# Side-chain swaps in a minibinder against a RelE/ParE toxin

The target is a type II toxin-antitoxin system RelE/ParE family toxin from Brevundimonas.

Target sequence: MRIRLSPDAIQDRRRVIAFLQNVNPNAARRASQTIIGAIAQLAQTPLMGIDLDGLRHLYIRFGDSGYVVQYRVDADTVFVARIFHAREER

Starting binder: MSKELEKEVKKKVRKAKKKAKNKGPAAHLIIVMMIANEFNVPASIVAKFYGMSKEEQREAIKEMWKRSQ

Predicted structure:
């Protein structure tokens, strides 16, 4: 399947990585790779995320924290709408 | 899903839910999604075993989003 990121999702990815870059550049690189890899995997397993009213959510664990990728699935395309930080302990 | 797999997923859900009893909705949904990833099963099935309604899942997502802003 084809993967497309919304303008908001592109900005979201930059923002979450930029935050980590300021405190731990090596972790920022690993988080970037983990997020890119998880989004790419949706081309193979697009229905993995939990569906709430047609909008799916994939959790990406990273250390003691994580990220949510919010996306929709059409016939041949996964549309990534948003990416945001989500802590396990909350 | 096989009966053996279902039994293992339910066991993991019970243990994780007990450990998370004092946590809010976001923590519960993250646990559901992590268990689904671990066993390579749909998160909706794990949410059902966890007893997490769709409304609770919506509240968890809203909480996660609000905290990320």

All the structures and binding outcomes here come from computation, and none has been measured.

## Valine 41 to tyrosine, alanine 43 to valine

Do these swaps, in a binder loop and helix 3, loosen the hold on the target? Yes, the predicted hold is reduced. Val41 grazes the target's Met48, whereas tyrosine finds no steady partner, and Val43 simply keeps alanine's contact with the target's Ile50. The binder's Asn37 also loses its hydrogen bond to the target's Tyr59 backbone. The starting design remains the parent, the best so far, on which the next variant is built.

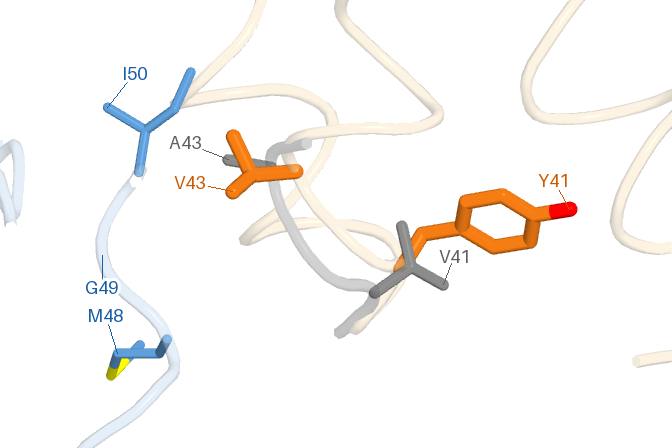
Valine 41 to tyrosine and alanine 43 to valine near the target's Met48, Gly49 and Ile50, with old side chains gray, new ones orange and target residues blue. In every panel, a dashed line is a polar contact in that particular model; the text goes by what most predictions agree on, which may be fewer bonds.

## Isoleucine 30 to phenylalanine

True or false: with this swap in helix 2, variant and parent bind about equally? False; the variant is predicted to bind worse. Ile30 rests against the target's Tyr59, Ala86 and Glu88, and phenylalanine trades Ala86 for Arg87. The binder's Met34 and Met64 lose the target's Arg61 and Ala86 respectively, so the ring may be disturbing nearby packing.

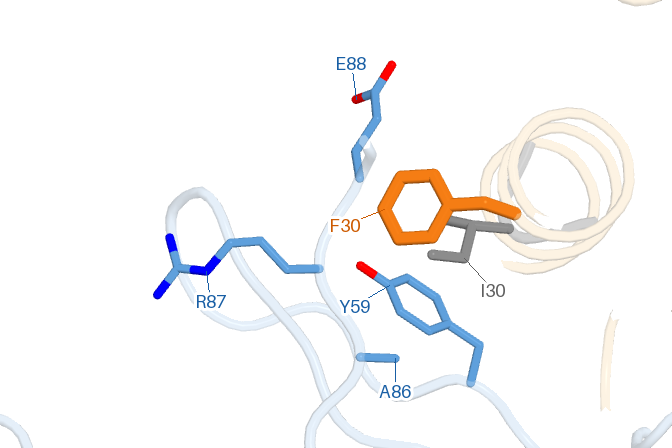
Isoleucine 30 to phenylalanine beside the target's Tyr59, Ala86, Arg87 and Glu88.

## Isoleucine 30 to tyrosine

Does tyrosine at the same position damage the interface? Yes, predicted binding suffers. It keeps the target's Tyr59 and Glu88, but both it and the binder's Met64 lose Ala86. The target's Glu89 gains a salt bridge to the binder's Arg67, along with a like-charged neighbor in Glu63. This site seems to suit compact, branched isoleucine better than either ring, and the parent stays.

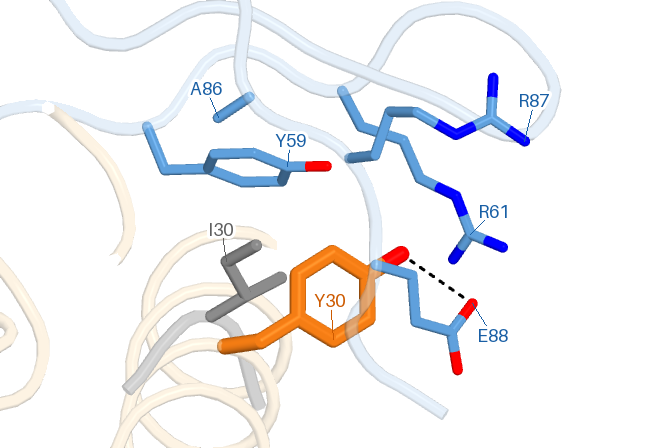
Isoleucine 30 to tyrosine beside the target's Tyr59, Ala86 and Glu88.

## Methionine 33 to arginine, methionine 64 to tyrosine

Is the hold weakened by these swaps in helices 2 and 4? Yes, it is predicted to be far weaker, and the variant has no reliable placement on the target. In the parent, Met33 lies against the target's Tyr59, and Met64 against Phe84 and Ala86. A charge or a rigid ring could each upset such nonpolar packing, and this pair cannot tell us which matters more.

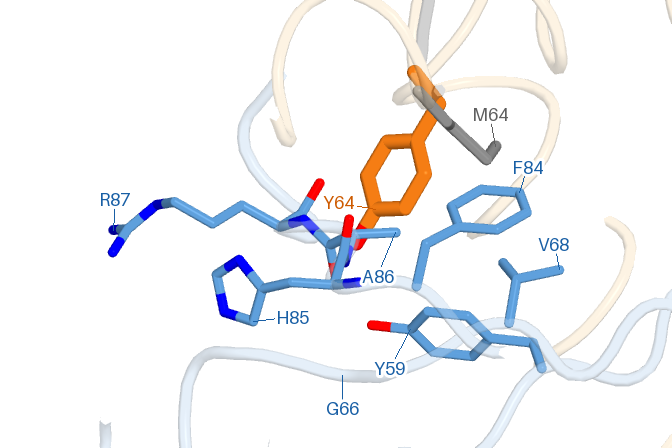
Methionine 64 to tyrosine, laid onto the parent's pose, near the target's Phe84, His85 and Ala86.

## Tyrosine 50 to phenylalanine

Suppose we claim that this swap in helix 3 leaves binding about the same. Is that true? No, the variant is predicted to bind better, and it becomes the parent. Only a hydroxyl is removed, and neither ring touches the target steadily. The binder's Ile30 picks up the target's Arg87, but the contacts do not really explain the gain.

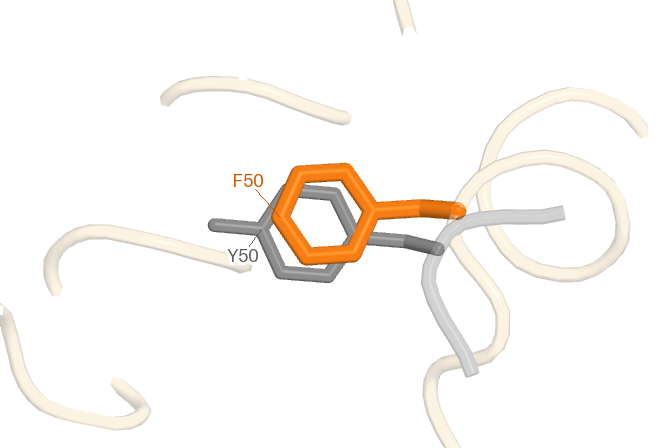
Tyrosine 50 to phenylalanine, with no target residue close enough to draw.

## Alanine 27 to valine, isoleucine 30 to methionine

Can you tell whether these two swaps in helix 2 harm the interface? They do, severely, in the prediction. Ala27 sits against the target's Glu88, while valine only brushes Glu89. Met30 retains the target's Tyr59 and Glu88 but lets go of Arg87. Both positions may need a close fit to this target loop, and the parent keeps its alanine and isoleucine.

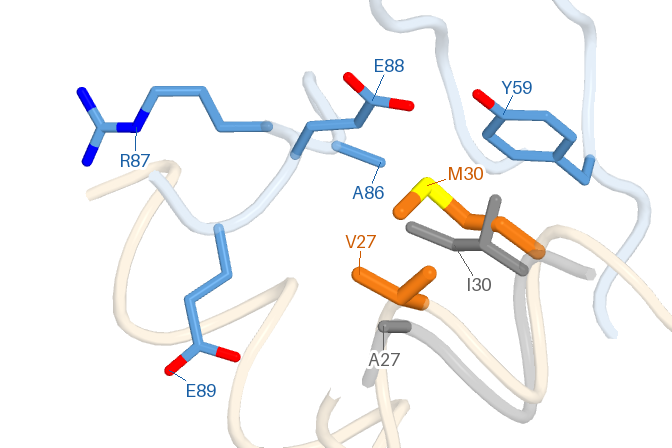
Alanine 27 to valine and isoleucine 30 to methionine near the target's Tyr59, Arg87, Glu88 and Glu89.

## Proline 42 to serine, arginine 58 to threonine

Do these swaps, in the loop before helix 3 and in helix 4, reduce the hold? Yes, the modelled hold drops sharply. Arg58 forms a salt bridge with the target's Asp53, which short, neutral threonine cannot replace. Serine gives up proline's light touch on the target's Leu47 and Met48, and neighboring Ala43 loses its backbone hydrogen bond to Met48. The missing charge and a looser loop are both plausible causes.

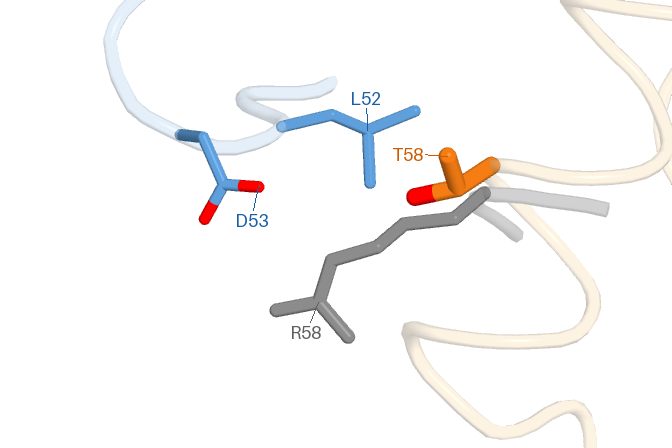
Arginine 58 to threonine beside the target's Leu52 and Asp53.

## Methionine 33 to valine

Variant and parent bind about equally after this swap in helix 2: true or false? False; predicted binding is far worse, with no dependable bound arrangement. Valine is still nonpolar, but it is shorter and less comfortable in a helix. Methionine's flexible reach to the target's Tyr59 probably matters, so it stays.

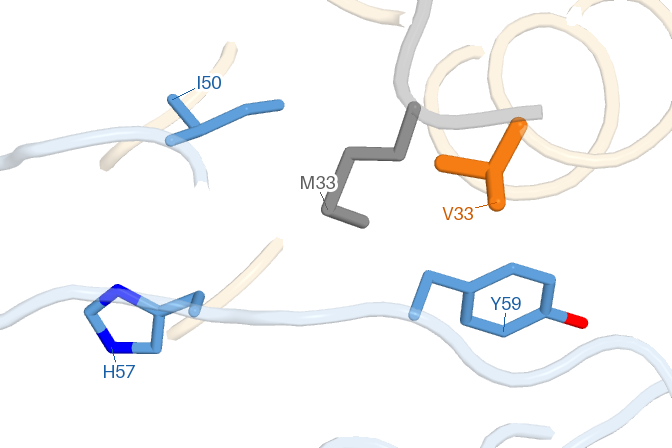
Methionine 33 to valine near the target's Ile50, His57 and Tyr59.

## Leucine 29 to phenylalanine, serine 68 to proline

Would these swaps in helices 2 and 4 damage the interface? Yes, heavily, according to the prediction, which no longer settles on a binding position. The parent's Leu29 touches the target's Ile50, and Ser68 touches Phe84. The larger ring might crowd the first site, or proline, lacking a backbone NH, might distort the end of the helix.

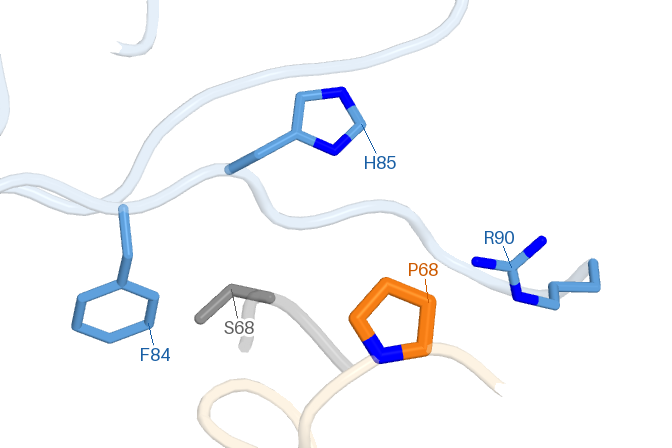
Serine 68 to proline, laid onto the parent's pose, near the target's Phe84, His85 and Arg90.

## Asparagine 37 to phenylalanine

Does this swap in helix 2 weaken the binder's grip? Yes, the predicted grip is much weaker. Asparagine's amide hydrogen-bonds to the backbone of the target's Tyr59. Phenylalanine cannot, and lies against the target's Ala38, Gln41 and Met48 instead, while the binder's Ile30, Met64 and Trp65 each lose contacts. New nonpolar surface apparently fails to pay for a well-placed polar bond.

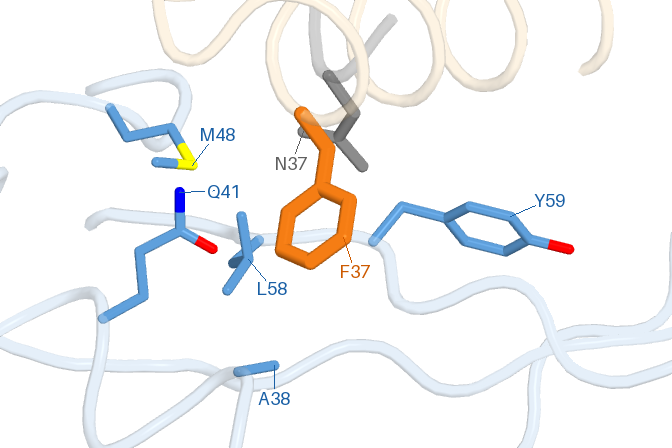
Asparagine 37 to phenylalanine among the target's Ala38, Gln41, Met48 and Tyr59.

## Lysine 23 to arginine, tryptophan 65 to isoleucine

Is it true that these swaps, in a loop and helix 4, leave binding roughly level? No, the variant is expected to bind far worse. Lys23 only skims the target's Glu89, whereas arginine makes a salt bridge with Glu88 and hydrogen bonds to the backbone of Glu89 and Arg90. But Trp65 covers the target's Arg82 and Phe84, and isoleucine reaches only Phe84. Losing the broad ring may outweigh the polar gains, and neither swap is kept.

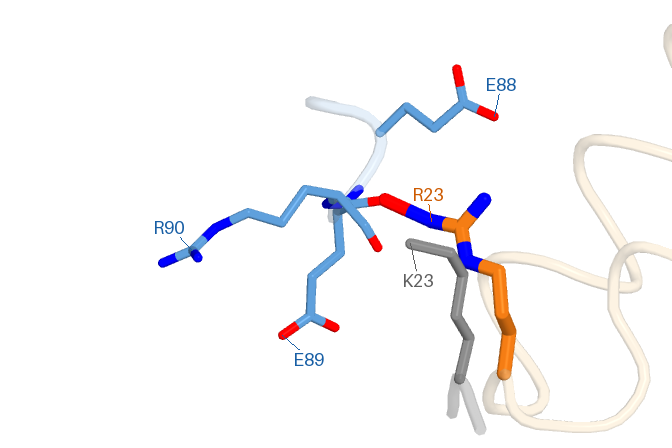
Lysine 23 to arginine beside the target's Glu88, Glu89 and Arg90.

## Alanine 43 to tyrosine

Does this swap in helix 3 hurt the interface? No, it benefits predicted binding, and the variant becomes the parent. Alanine touches the target's Ile50 and makes a backbone hydrogen bond with Met48. Tyrosine keeps both, spreads across the target's Met48, Gly49, Leu58 and Tyr59, and hydrogen-bonds to the Tyr59 backbone. A long ring with a polar tip seems to fill space that neither alanine nor the earlier valine could reach.

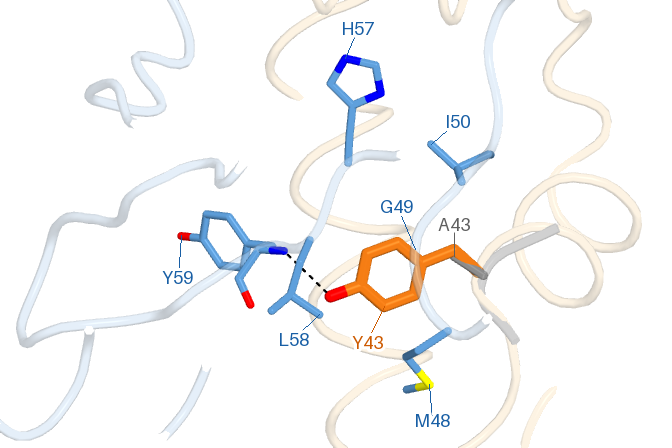
Alanine 43 to tyrosine among the target's Met48, Gly49, Ile50, Leu58 and Tyr59.

## Tyrosine 43 to leucine, methionine 64 to asparagine

Is the hold reduced by these swaps in helices 3 and 4? Yes, greatly, in the model, and the binder sits differently. Position 43 leaves the patch around the target's Met48 for Ala86 and Arg87, while position 64 leaves Phe84 and Ala86 for Tyr59. Two likely anchors change at once, so neither alone can take the blame.

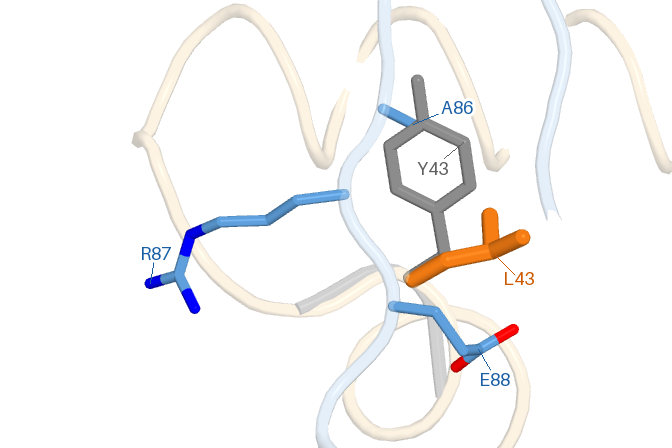
Tyrosine 43 to leucine near the target's Ala86, Arg87 and Glu88, with the parent laid onto the new pose.

## Tyrosine 43 to lysine, arginine 67 to lysine

True or false: putting lysine at these sites in helices 3 and 4 makes little difference? False; predicted binding is much worse, again in a different pose. Lys43 ends up against the target's Glu89, away from tyrosine's largely nonpolar patch. Arg67 hydrogen-bonds to the backbone of the target's Arg87 and Glu88, but Lys67 merely grazes Met48 and Ile50. Keeping the charge may not preserve arginine's bonding geometry.

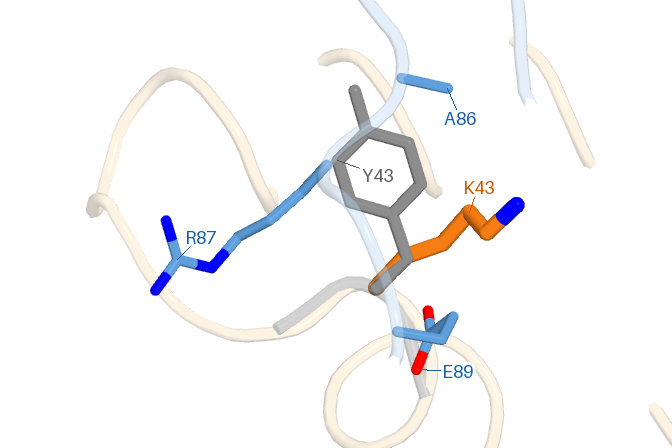
Tyrosine 43 to lysine near the target's Ala86, Arg87 and Glu89, with the parent laid onto the new pose.

## Alanine 26 to aspartate, isoleucine 61 to glutamine

Does the interface suffer from these swaps in helices 2 and 4? Yes, the prediction is far poorer, and the binder shifts. Ala26 rests on the target's Glu88, where aspartate could be repelled, and Ile61 gives the target's His57 a nonpolar partner. In the new pose, Asp26 meets the target's Ile50 and Gln61 hydrogen-bonds to Tyr59. Those contacts appear to be poor compensation.

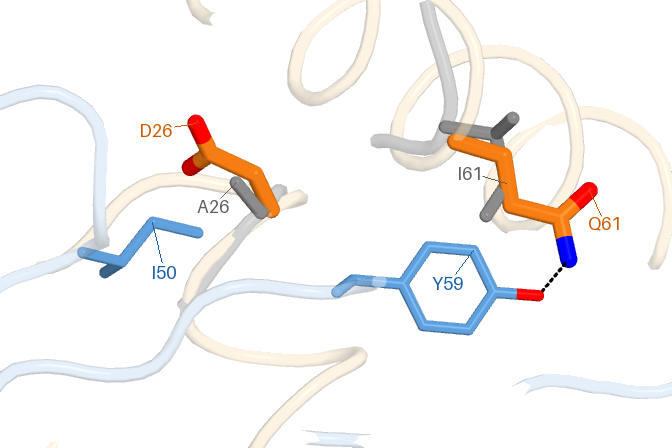
Alanine 26 to aspartate and isoleucine 61 to glutamine near the target's Ile50 and Tyr59, with the parent laid onto the new pose.

## Tyrosine 43 to methionine, serine 68 to valine

Do these swaps in helices 3 and 4 loosen the hold? Yes, the predicted hold is far weaker, and no convincing pose emerges. Methionine lacks tyrosine's flat ring and the hydroxyl available to the target's Tyr59 backbone, while valine adds bulk where serine meets the target's Phe84. Either could be responsible, and Tyr43 and Ser68 remain.

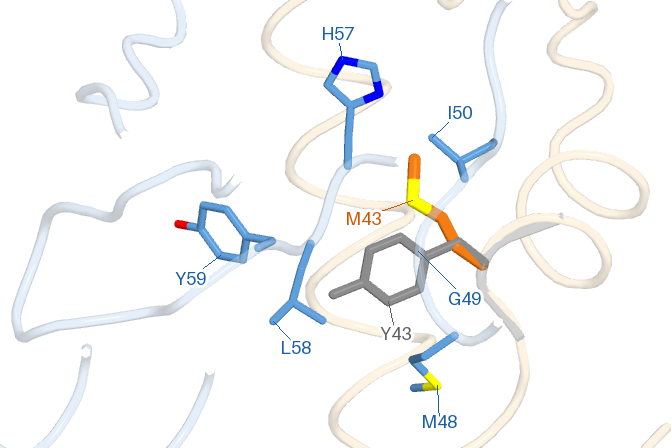
Tyrosine 43 to methionine, laid onto the parent's pose, near the target's Met48, Ile50, Leu58 and Tyr59.

## Asparagine 37 to leucine

Leucine is close to asparagine in size, so is binding about equal after this swap in helix 2? No, it is predicted to be far worse. The hydrogen bond to the target's Tyr59 backbone gives way to a faint touch, and the binder's Tyr43 loses its grip on Met48 and its packing against Tyr59. Together with the phenylalanine variant, this suggests that the amide itself matters.

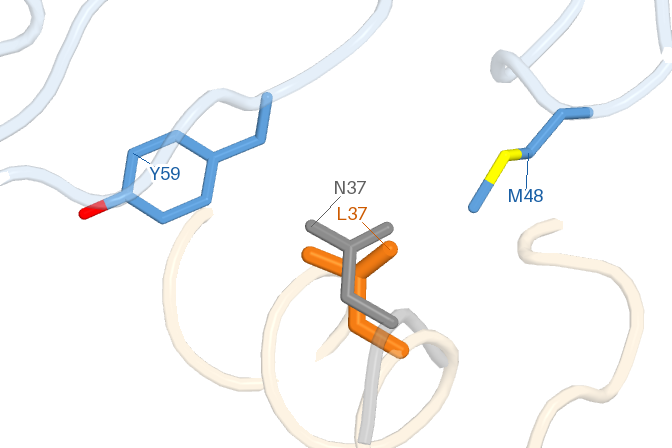
Asparagine 37 to leucine beside the target's Met48 and Tyr59.

## Asparagine 40 to glutamine, alanine 47 to glutamate

Would you expect these swaps, in a loop and helix 3, to damage the interface? They do, and the predicted loss is large. Gln40 drops asparagine's slight contact with the target's Met48, and position 47 only skims Ile50 before and after. The binder's Tyr43 stops packing against the target's Tyr59, though Arg67 and Ser68 gain contacts. These shifts do not clearly explain so large a loss, and the parent stands.

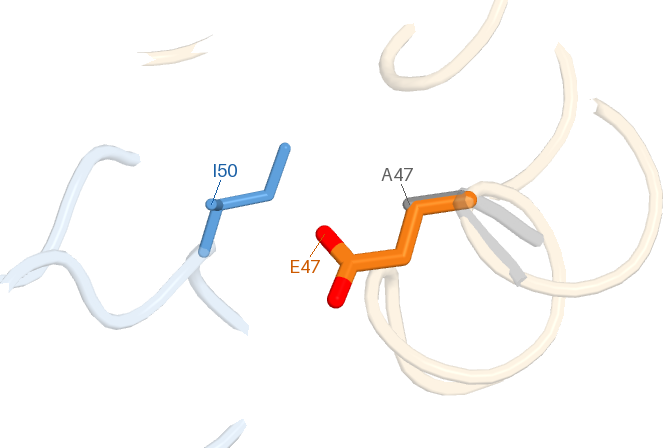
Alanine 47 to glutamate beside the target's Ile50.

## Methionine 34 to glutamate, serine 44 to aspartate

Do these acidic swaps in helices 2 and 3 reduce the hold? No, the predicted hold becomes firmer, and both are kept. Met34 lies against the target's Tyr59 and Arg61; glutamate still touches Tyr59 and turns the Arg61 contact into a salt bridge. Ser44 hardly reaches the target's Ile50, whereas aspartate rests on it and hydrogen-bonds to the Asp51 backbone. Either or both may help, despite the binder's Glu63 coming near the target's like-charged Glu89.

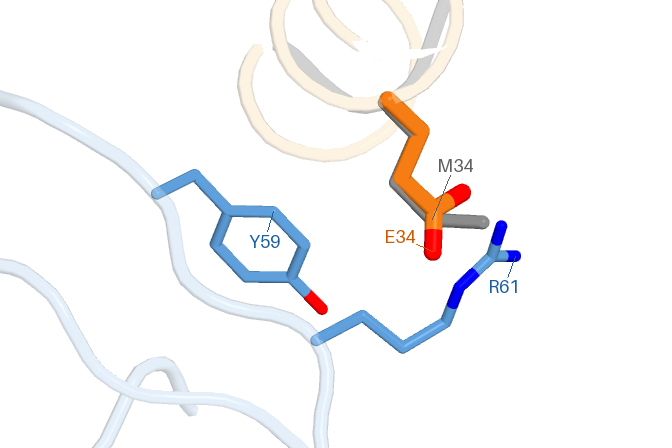
Methionine 34 to glutamate beside the target's Tyr59 and Arg61.

## The final design and the target's preferences

The best design carries tyrosine 50 to phenylalanine, alanine 43 to tyrosine, methionine 34 to glutamate and serine 44 to aspartate. It is predicted to bind far better than the start, with a confidently modelled interface.

Final binder: MSKELEKEVKKKVRKAKKKAKNKGPAAHLIIVMEIANEFNVPYDIVAKFFGMSKEEQREAIKEMWKRSQ

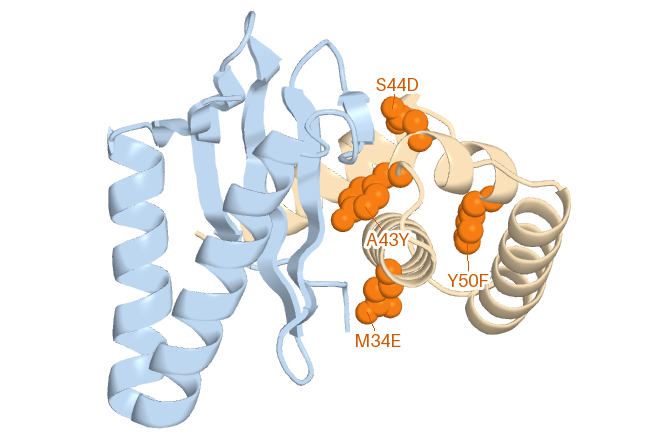
The final complex, with the target pale blue, the binder pale orange and side chains that differ from the start as orange spheres.

What, then, does this target want? The predictions favor a binder that surrounds its Tyr59 with branched Ile30, flexible Met33 and the amide of Asn37. They also favor tyrosine at binder position 43, covering the target's Met48 to Ile50 and bonding to the Tyr59 backbone. Phenylalanine is preferred to tyrosine at binder position 50, for no clear reason.

The evidence elsewhere comes from paired swaps and is less certain. It favors nonpolar Ile61 against the target's Leu52 and His57, with Met64, broad Trp65 and small Ser68 around its Phe84. Charged residues suit sites with a partner in reach: the binder's Glu34 with the target's Arg61, Arg58 with Asp53, and Asp44 and Arg67 with the backbone of Asp51 and Arg87 respectively.

The predictions argue against aromatic rings at binder position 30, valine at 33 and nonpolar replacements at 37. More tentatively, they discourage giving up Tyr43, shrinking Trp65 or putting polar groups in place of the nonpolar contacts at 61 and 64.